The target is a universal stress protein from Myxococcia.

Target sequence: MSNASRIFVALDASDGAPVVLAAAMKLADLSGGKLVLFRAVGIPPDLPPAIFEMTNSRVEETLLKNARKDLELHATAAEGRVEKIHAAFGTAWDTICREAKEVGADLIVIGSLGHSRFARMLGTTAAKVVNNADLNVLVVRTIL

Starting minibinder sequence: MSKPEVRLNPDGSLTLRGAEIRETPDSVEVKIDGVWFIANPKSEPEIYVDPDGSKYVVVRRRR

This is the structural model for those sequences.
Amino acid sequence: MSNASRIFVALDASDGAPVVLAAAMKLADLSGGKLVLFRAVGIPPDLPPAIFEMTNSRVEETLLKNARKDLELHATAAEGRVEKIHAAFGTAWDTICREAKEVGADLIVIGSLGHSRFARMLGTTAAKVVNNADLNVLVVRTIL
Amino acid sequence: MSKPEVRLNPDGSLTLRGAEIRETPDSVEVKIDGVWFIANPKSEPEIYVDPDGSKYVVVRRRR
């Protein structure tokens, strides 16, 4: 069992993701921990339902592959702080909570903004993670 | 001013020390190296004061 702290960092495709990553790098440096970068992948809302039903497994493979490519770029930017990247298909808050527990993380780090641009408040994903996770959650303010 | 601290404690709690601490109706926020972190927005984070007057937050996951 590792003695090093493990910090689970959920990154989406938003402009806030670099801010969340930079904050997580500070947490890793200060805690002596390592990062696990995570992306939850869901069905694009603009994909026609009929096409999705006919090609679901290929769409999932493509979305997961693209998510992993983005996470690899983030891991490179994190300059050796990342021990693992991971992408999983599913509802964002549920997969974040589940996957963080499965990898044995000690802390979940997420951004404050979901899809709401007006939020002094937590976005829907962040709020649900805070309310449902078995781990401590730190939320990074990404207000510009 | 004390140095920033982030410690993941063996009991599962989290200790945070930053340049600023602020309380909101729902949460406690800590500013660490220019970045605000919201600590367990729906929990009861505890603010502690050292003998020298410096402050830190301990955050426990609710049960």

All structures here are computed rather than measured, and each change in binding reflects how a predictive model rates that variant's interface.

## Mutant 1

What does Val6Ala/Leu8Phe do in the binder's first strand? The predicted effect is positive, and this mutant becomes the baseline.

Val6 lay against Leu27, Leu30 and Ser31 of a target helix. The smaller Ala6 keeps Leu30 and forms a backbone hydrogen bond with Ser31. Phe8 retains leucine's contacts with the target's Ser5 and Leu107 and also reaches Ile7, Ser31 and Asp106. A small residue may let the strand approach the helix while the ring fills the space alongside, though neither mutation is tested alone.

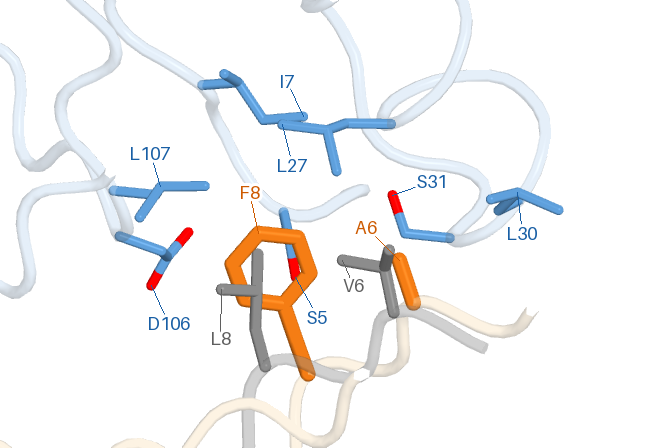
Leu8Phe and Val6Ala near the target's Ile7, Leu30, Ser31 and Leu107, with old side chains gray, new ones orange and target residues blue. Each close-up shows one of several predicted models, with close polar atoms joined by dashes; the text goes by what most predictions agree on, which may be fewer bonds.

## Mutant 2

How does Arg22Gln/Ile38Phe fare, in the binder's third and fifth strands? Its predicted effect is strongly negative, so the baseline stands.

Gln22 removes a positive charge from beside the target's Arg141 and makes no lasting contact. Phe38 keeps isoleucine's backbone hydrogen bond and contact with target Val139, but exchanges Arg141 for Leu122. These changes do not explain so large a loss. One possibility is that β-branched isoleucine suits this strand better than a bulky ring.

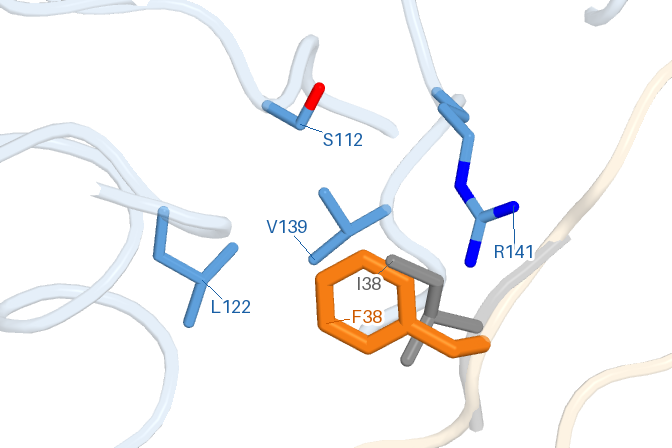
Ile38Phe beside the target's Leu122, Val139 and Arg141.

## Mutant 3

What follows from Glu29Phe/Phe37Tyr, in the fourth and fifth strands? The predicted effect is negative, and both mutations are dropped.

Glu29 formed a salt bridge with the target's Arg141, whereas Phe29 finds no steady partner. Tyr37 keeps phenylalanine's contacts with target Ala23, Leu27, Leu138 and Val140, adding a hydrogen bond to the Ala23 backbone. The lost salt bridge could be responsible, as could the cost of placing a hydroxyl in nonpolar surroundings.

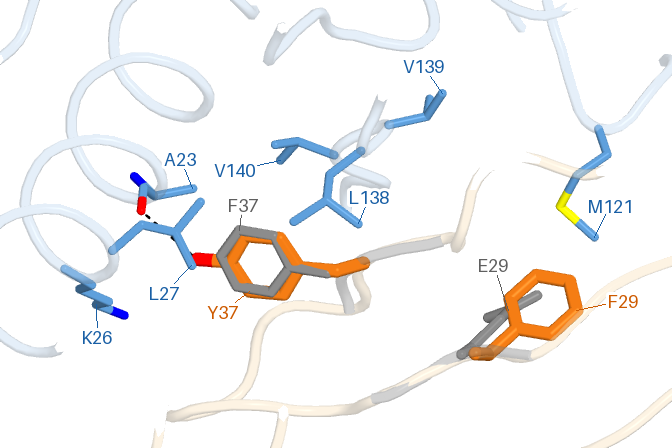
Phe37Tyr and Glu29Phe with the target's Ala23, Leu27, Leu138 and Val140.

## Mutant 4

What about Asp33Leu/Asn40Ser, in a binder loop and the fifth strand? The predicted effect is neutral, leaving the baseline as it is.

Asp33 touched only the target's Lys26. Leu33 touches Leu30 too, and its backbone hydrogen-bonds to Lys26, which the binder's Val35 now also contacts. Ser40 rests on target Val130, as asparagine did. The added contacts bring no net gain in this pairing.

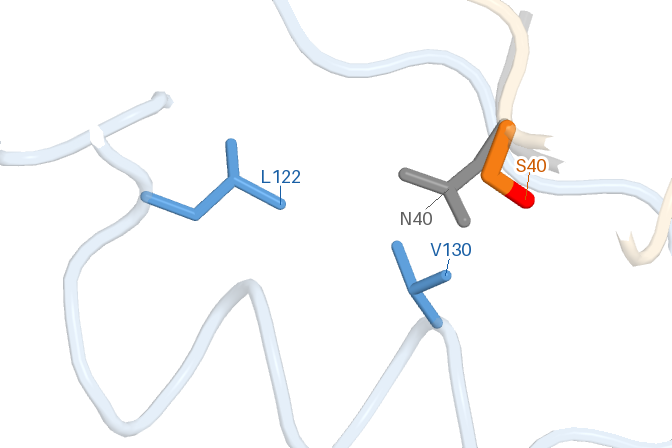
Asn40Ser near the target's Leu122 and Val130.

## Mutant 5

What if Asp33Leu comes with a seventh-strand mutation, as Asp33Leu/Val59Leu? Here the predicted effect is positive, making this the new baseline.

Leu33 again adds Leu30 and the hydrogen bond to Lys26, plausibly a good match for the helix's nonpolar surface. Val59 sat against the target's Asn136, while Leu59 only grazes Asn136 and Leu138. The binder's Arg60 gains a backbone hydrogen bond to Asn136, and its Arg62 bonds to the target backbone at Val130. However, binder Gly12 loses its bond to Asn136, and Leu14 and Ile38 lose contact with target Leu138 and Val139, respectively. With so much rearranged, neither mutation can take the credit alone.

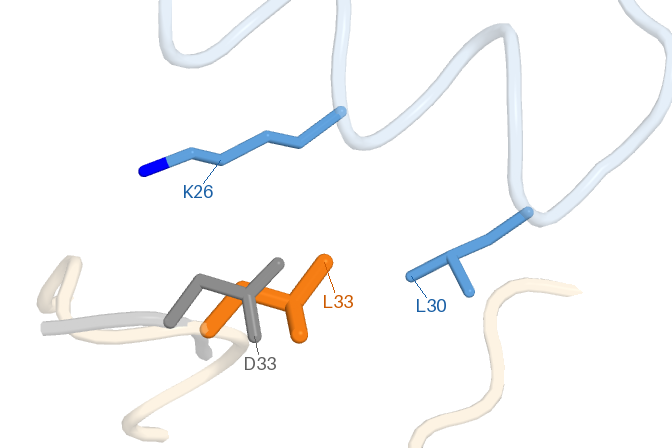
Asp33Leu against the target's Lys26 and Leu30.

## Mutant 6

How do the loop mutations Ser2Pro/Ser43Gln compare with this baseline? Their predicted effect is negative, and the mutant is set aside.

Position 2 has no stable target contact before or after. Unlike serine, Gln43 reaches the target's Val137 and hydrogen-bonds to its backbone. Meanwhile the binder's Arg60 loses its bond to target Asn136, and Arg62 its bonds to Val130 and Ala133. Those losses near the binder's C-terminus may outweigh the gain.

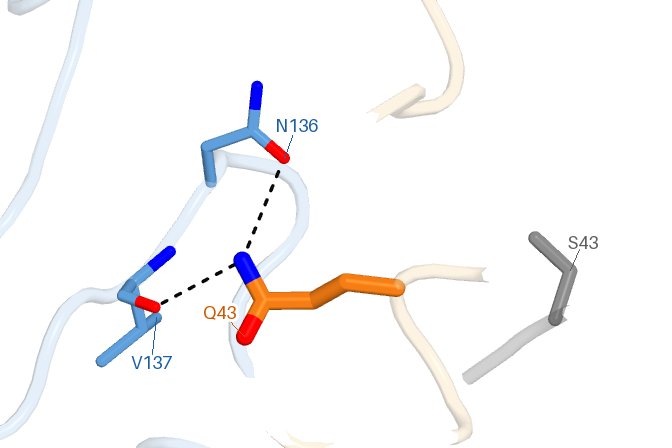
Ser43Gln near the target's Asn136 and Val137, with the old binder laid onto the new pose.

## Mutant 7

And Pro41Lys/Ser43Gln, both within one loop? The predicted effect is positive, and the pair is carried forward into the baseline.

Gln43 makes the same new contact and hydrogen bond with target Val137, this time without the C-terminal losses. The binder's Ile38 regains target Val139, and its Leu59 settles against Asn136. Neither proline nor lysine at 41 holds a target contact here, so any contribution is probably indirect, perhaps through a more flexible loop.

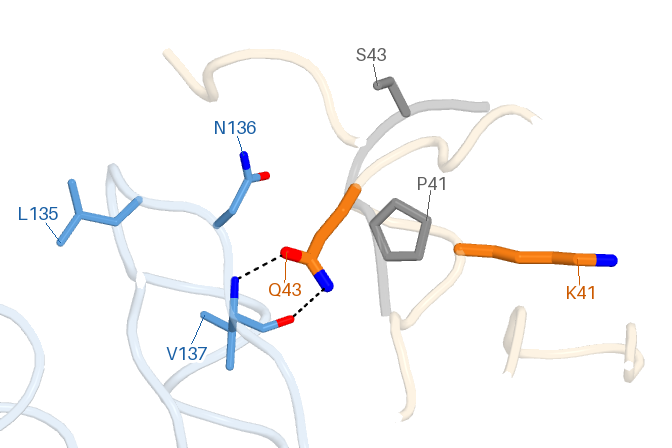
Ser43Gln and Pro41Lys near the target's Leu135, Asn136 and Val137, with the old binder laid onto the new pose.

## Mutant 8

What happens with Gln43Met/Arg63Gly, in that loop and at the C-terminus? The predicted effect is negligible, and the baseline is kept.

Methionine gives up glutamine's hydrogen bond but spreads across the target's Val130, Asn136 and Val137. Arg63 only brushed target Asp134, whereas Gly63 bonds to it backbone to backbone. Gains and losses may cancel, or position 43 may simply accept either long side chain.

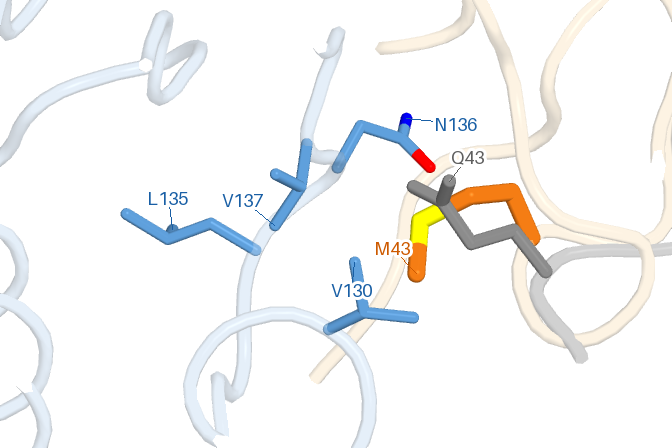
Gln43Met among the target's Val130, Leu135, Asn136 and Val137.

## Mutant 9

How does the interface respond to Asn40Met/Arg61Lys? The predicted effect is neutral, so neither mutation is retained.

In the fifth strand, Met40 keeps asparagine's contact with the target's Val130 and extends to Leu122. In the tail, Lys61 preserves arginine's charge and its faint contact with target Asn136. The extra nonpolar reach appears to add little.

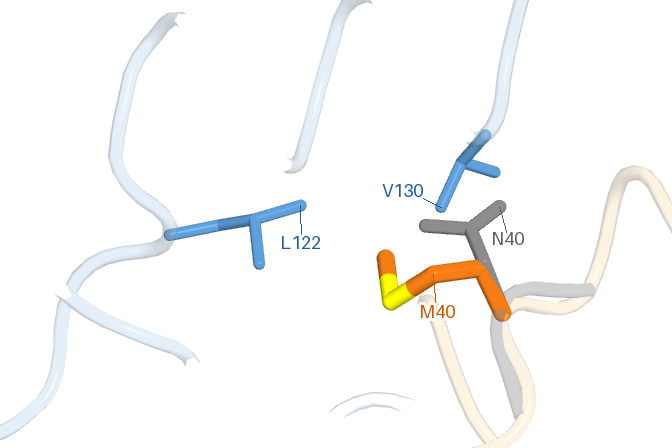
Asn40Met beside the target's Leu122 and Val130.

## Mutant 10

What comes of Leu33Glu/Asn40Ser? Again the predicted effect is neutral, and the baseline holds.

Glu33 stays against the target's Lys26 but loses the backbone hydrogen bond and the Leu30 contact. Ser40 still meets target Val130. Opposite charges on Glu33 and Lys26 might compensate, although no salt bridge appears. Leucine at 33 therefore seems dispensable.

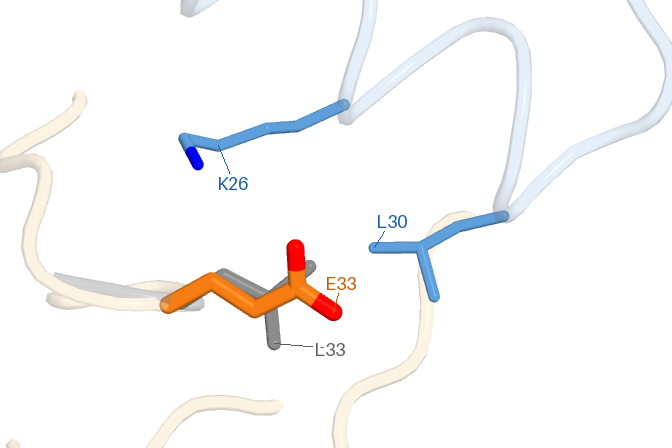
Leu33Glu near the target's Lys26 and Leu30.

## Mutant 11

What is the result of Glu5Gln/Arg61Ser, in the first strand and the tail? With a negligible predicted effect, it does not replace the baseline.

Each mutation removes a charge. Position 5 skims the target's Leu30, and position 61 its Asn136, both before and after. Such peripheral residues probably contribute little.

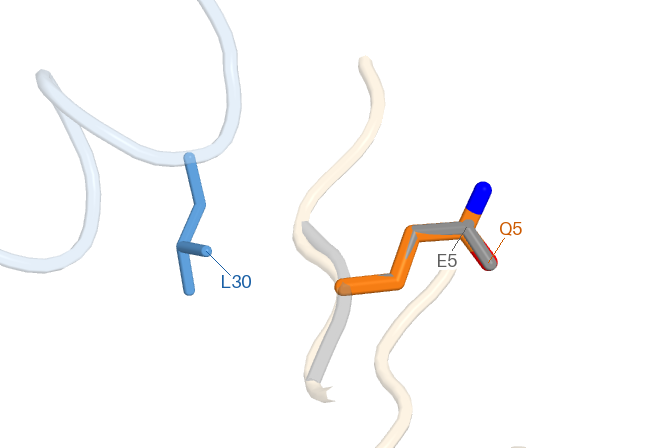
Glu5Gln next to the target's Leu30.

## Mutant 12

How does Phe8Tyr/Phe37Leu perform, in the first and fifth strands? The predicted effect is negative, and both phenylalanines stay.

Tyr8 keeps the target's Ser5 and Asp106 but loses Ile7, Ser31 and Leu107. The smaller Leu37 keeps target Leu27 and Val140 but loses Ala23 and Leu138. The binder's Pro4 and Leu33 also come away from Leu30. Poorer filling of the surface between the target's helix and sheet is a likely cause, with either mutation contributing.

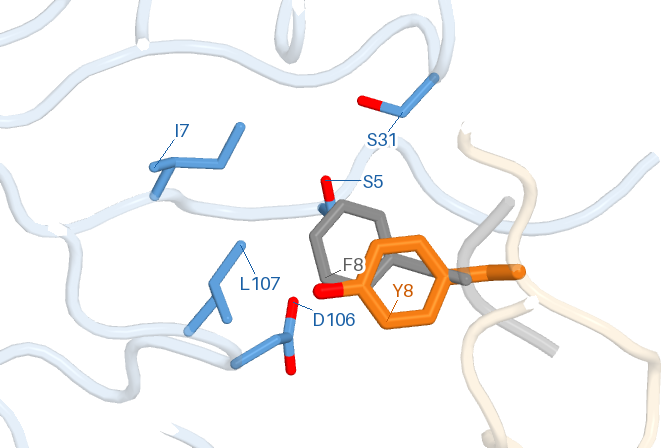
Phe8Tyr with the target's Ser5, Ile7, Ser31, Asp106 and Leu107.

## Mutant 13

What does Val35Asp/Arg60Leu bring to the fifth strand and the tail? Its predicted effect is neutral, and the baseline carries on.

Val35 leaned on the target's Lys26. Asp35 forms a salt bridge with that lysine and touches Ala23, though the cost of shedding water may offset the attraction. Leu60 keeps arginine's hydrogen bond to target Asn136, which uses the binder's backbone and so needs no particular side chain.

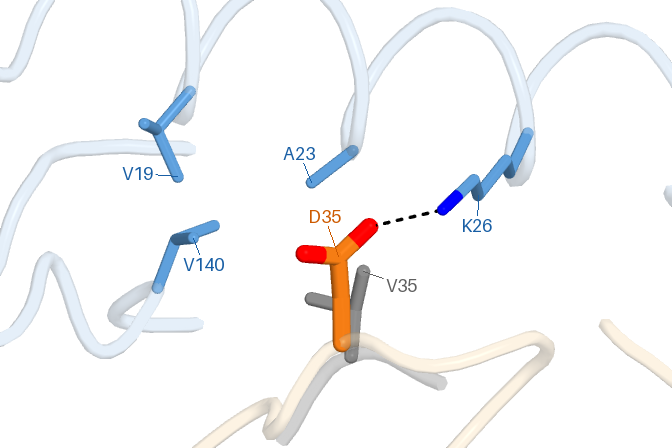
Val35Asp near the target's Ala23 and Lys26.

## Mutant 14

Where does Glu5Ala/Leu33Tyr leave the design? The predicted effect is negative, so the baseline is unchanged.

Ala5 makes fuller contact with the target's Leu30 than glutamate did. Tyr33 still touches Lys26 and Leu30 but loses the backbone hydrogen bond, and the binder's Pro4 slips off Leu30. Glu33 lacked that bond without a net penalty, so the ring's bulk or the change at position 5 may matter more.

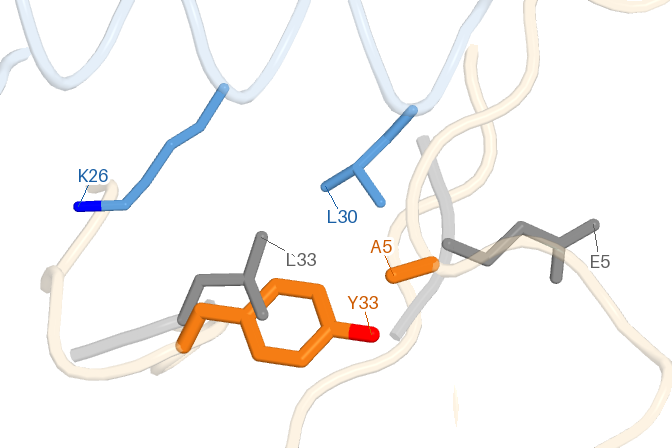
Leu33Tyr and Glu5Ala beside the target's Lys26 and Leu30.

## Mutant 15

What happens with Ala6Asn/Phe37Lys, in the first and fifth strands? The predicted effect is strongly negative, and the mutant is discarded.

The binder can no longer be placed reliably on the target, so new contacts cannot be assigned. Ala6 sat close to the target's Leu30 and Ser31, and Phe37 among Ala23, Leu27, Leu138 and Val140. Burying a charge in that nonpolar patch would be costly, and asparagine may crowd the helix.

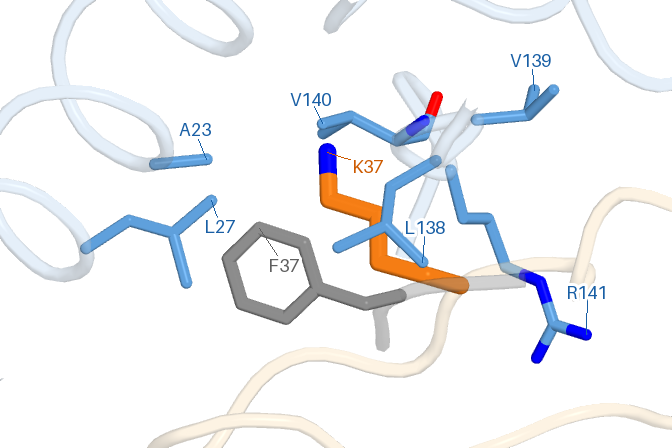
Phe37Lys near the target's Ala23, Leu27, Leu138 and Val140, with the mutant laid onto the earlier design's pose.

## Mutant 16

How does Phe8Gln/Lys42Asn fare, in the first strand and a loop? This pair has a large negative predicted effect and is not kept.

The binder shifts position. Gln8 leaves the whole phenylalanine site and only grazes the target's Ala50. Asn42 loses lysine's contact with target Asn131, and the binder's Leu59 leaves Asn136. The ring may have anchored the pose, though the loop mutation could share responsibility.

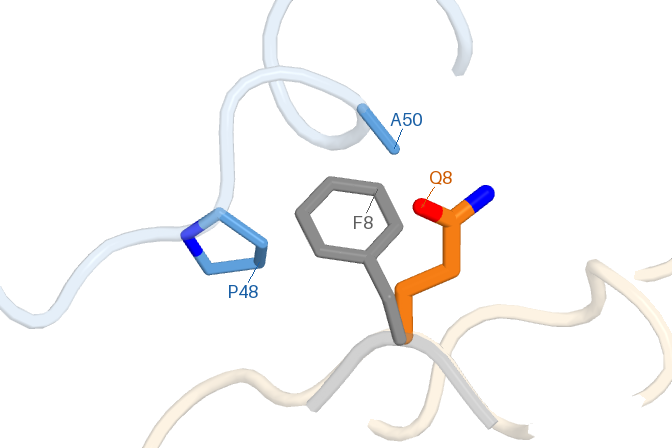
Phe8Gln near the target's Pro48 and Ala50, with the old binder laid onto the new pose.

## Mutant 17

What does Phe8Asn/Leu14Tyr do in the first two strands? The predicted effect is negative, and the baseline remains.

Of phenylalanine's target partners, Asn8 keeps only Asp106, to which it hydrogen-bonds. Tyr14 retains leucine's contact with target Leu107 and bonds to Ser5. These polar links apparently cannot replace the ring's broad coverage.

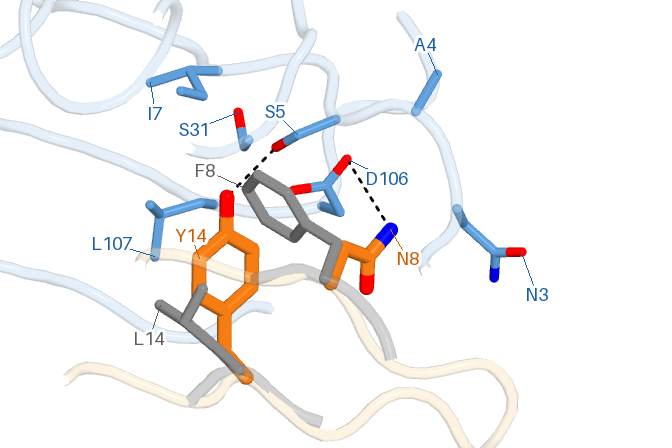
Phe8Asn and Leu14Tyr near the target's Ser5, Ile7, Asp106 and Leu107.

## What the predictions favor

The best design is mutant 7, carrying Val6Ala/Leu8Phe/Asp33Leu/Pro41Lys/Ser43Gln/Val59Leu. Its interface is modelled with confidence, and its predicted binding is far better than the starting design's.

Final sequence: MSKPEARFNPDGSLTLRGAEIRETPDSVEVKILGVWFIANKKQEPEIYVDPDGSKYVVLRRRR

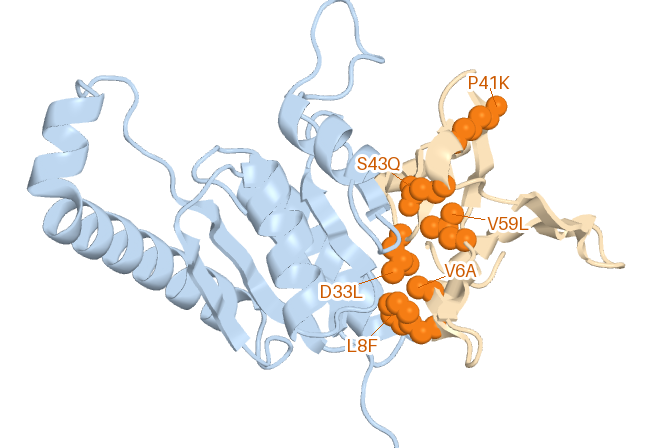
The final complex, with the target pale blue, the binder pale orange and side chains that differ from the start as orange spheres.

The predictions favor phenylalanine at binder positions 8 and 37. Phe8 covers the target's Ile7, Leu107 and their neighbors, while Phe37 spans Ala23, Leu27, Leu138 and Val140. Every mutant replacing either ring is predicted to bind worse, although each carries a second mutation. Small Ala6 fits against the target helix, and Leu14 and Leu16 add nonpolar contact with the sheet.

The favored design also pairs the backbone of binder Trp36 and Ile38 with target Arg141 and Val139, and keeps Glu29 for the salt bridge to Arg141. A long side chain at binder position 43, glutamine or methionine, reaches target Val137, and the binder's tail hydrogen-bonds to Leu135 and Asn136. Binder positions 35, 40, 60, 61 and 63 appear tolerant, and 33 accepts leucine or glutamate.

The predictions argue against polar, charged or smaller replacements at binder positions 8 and 37, and more tentatively against aromatic rings at 29, 33 and 38. Above all, they disfavor trading nonpolar coverage between the target's helix and sheet for an extra hydrogen bond.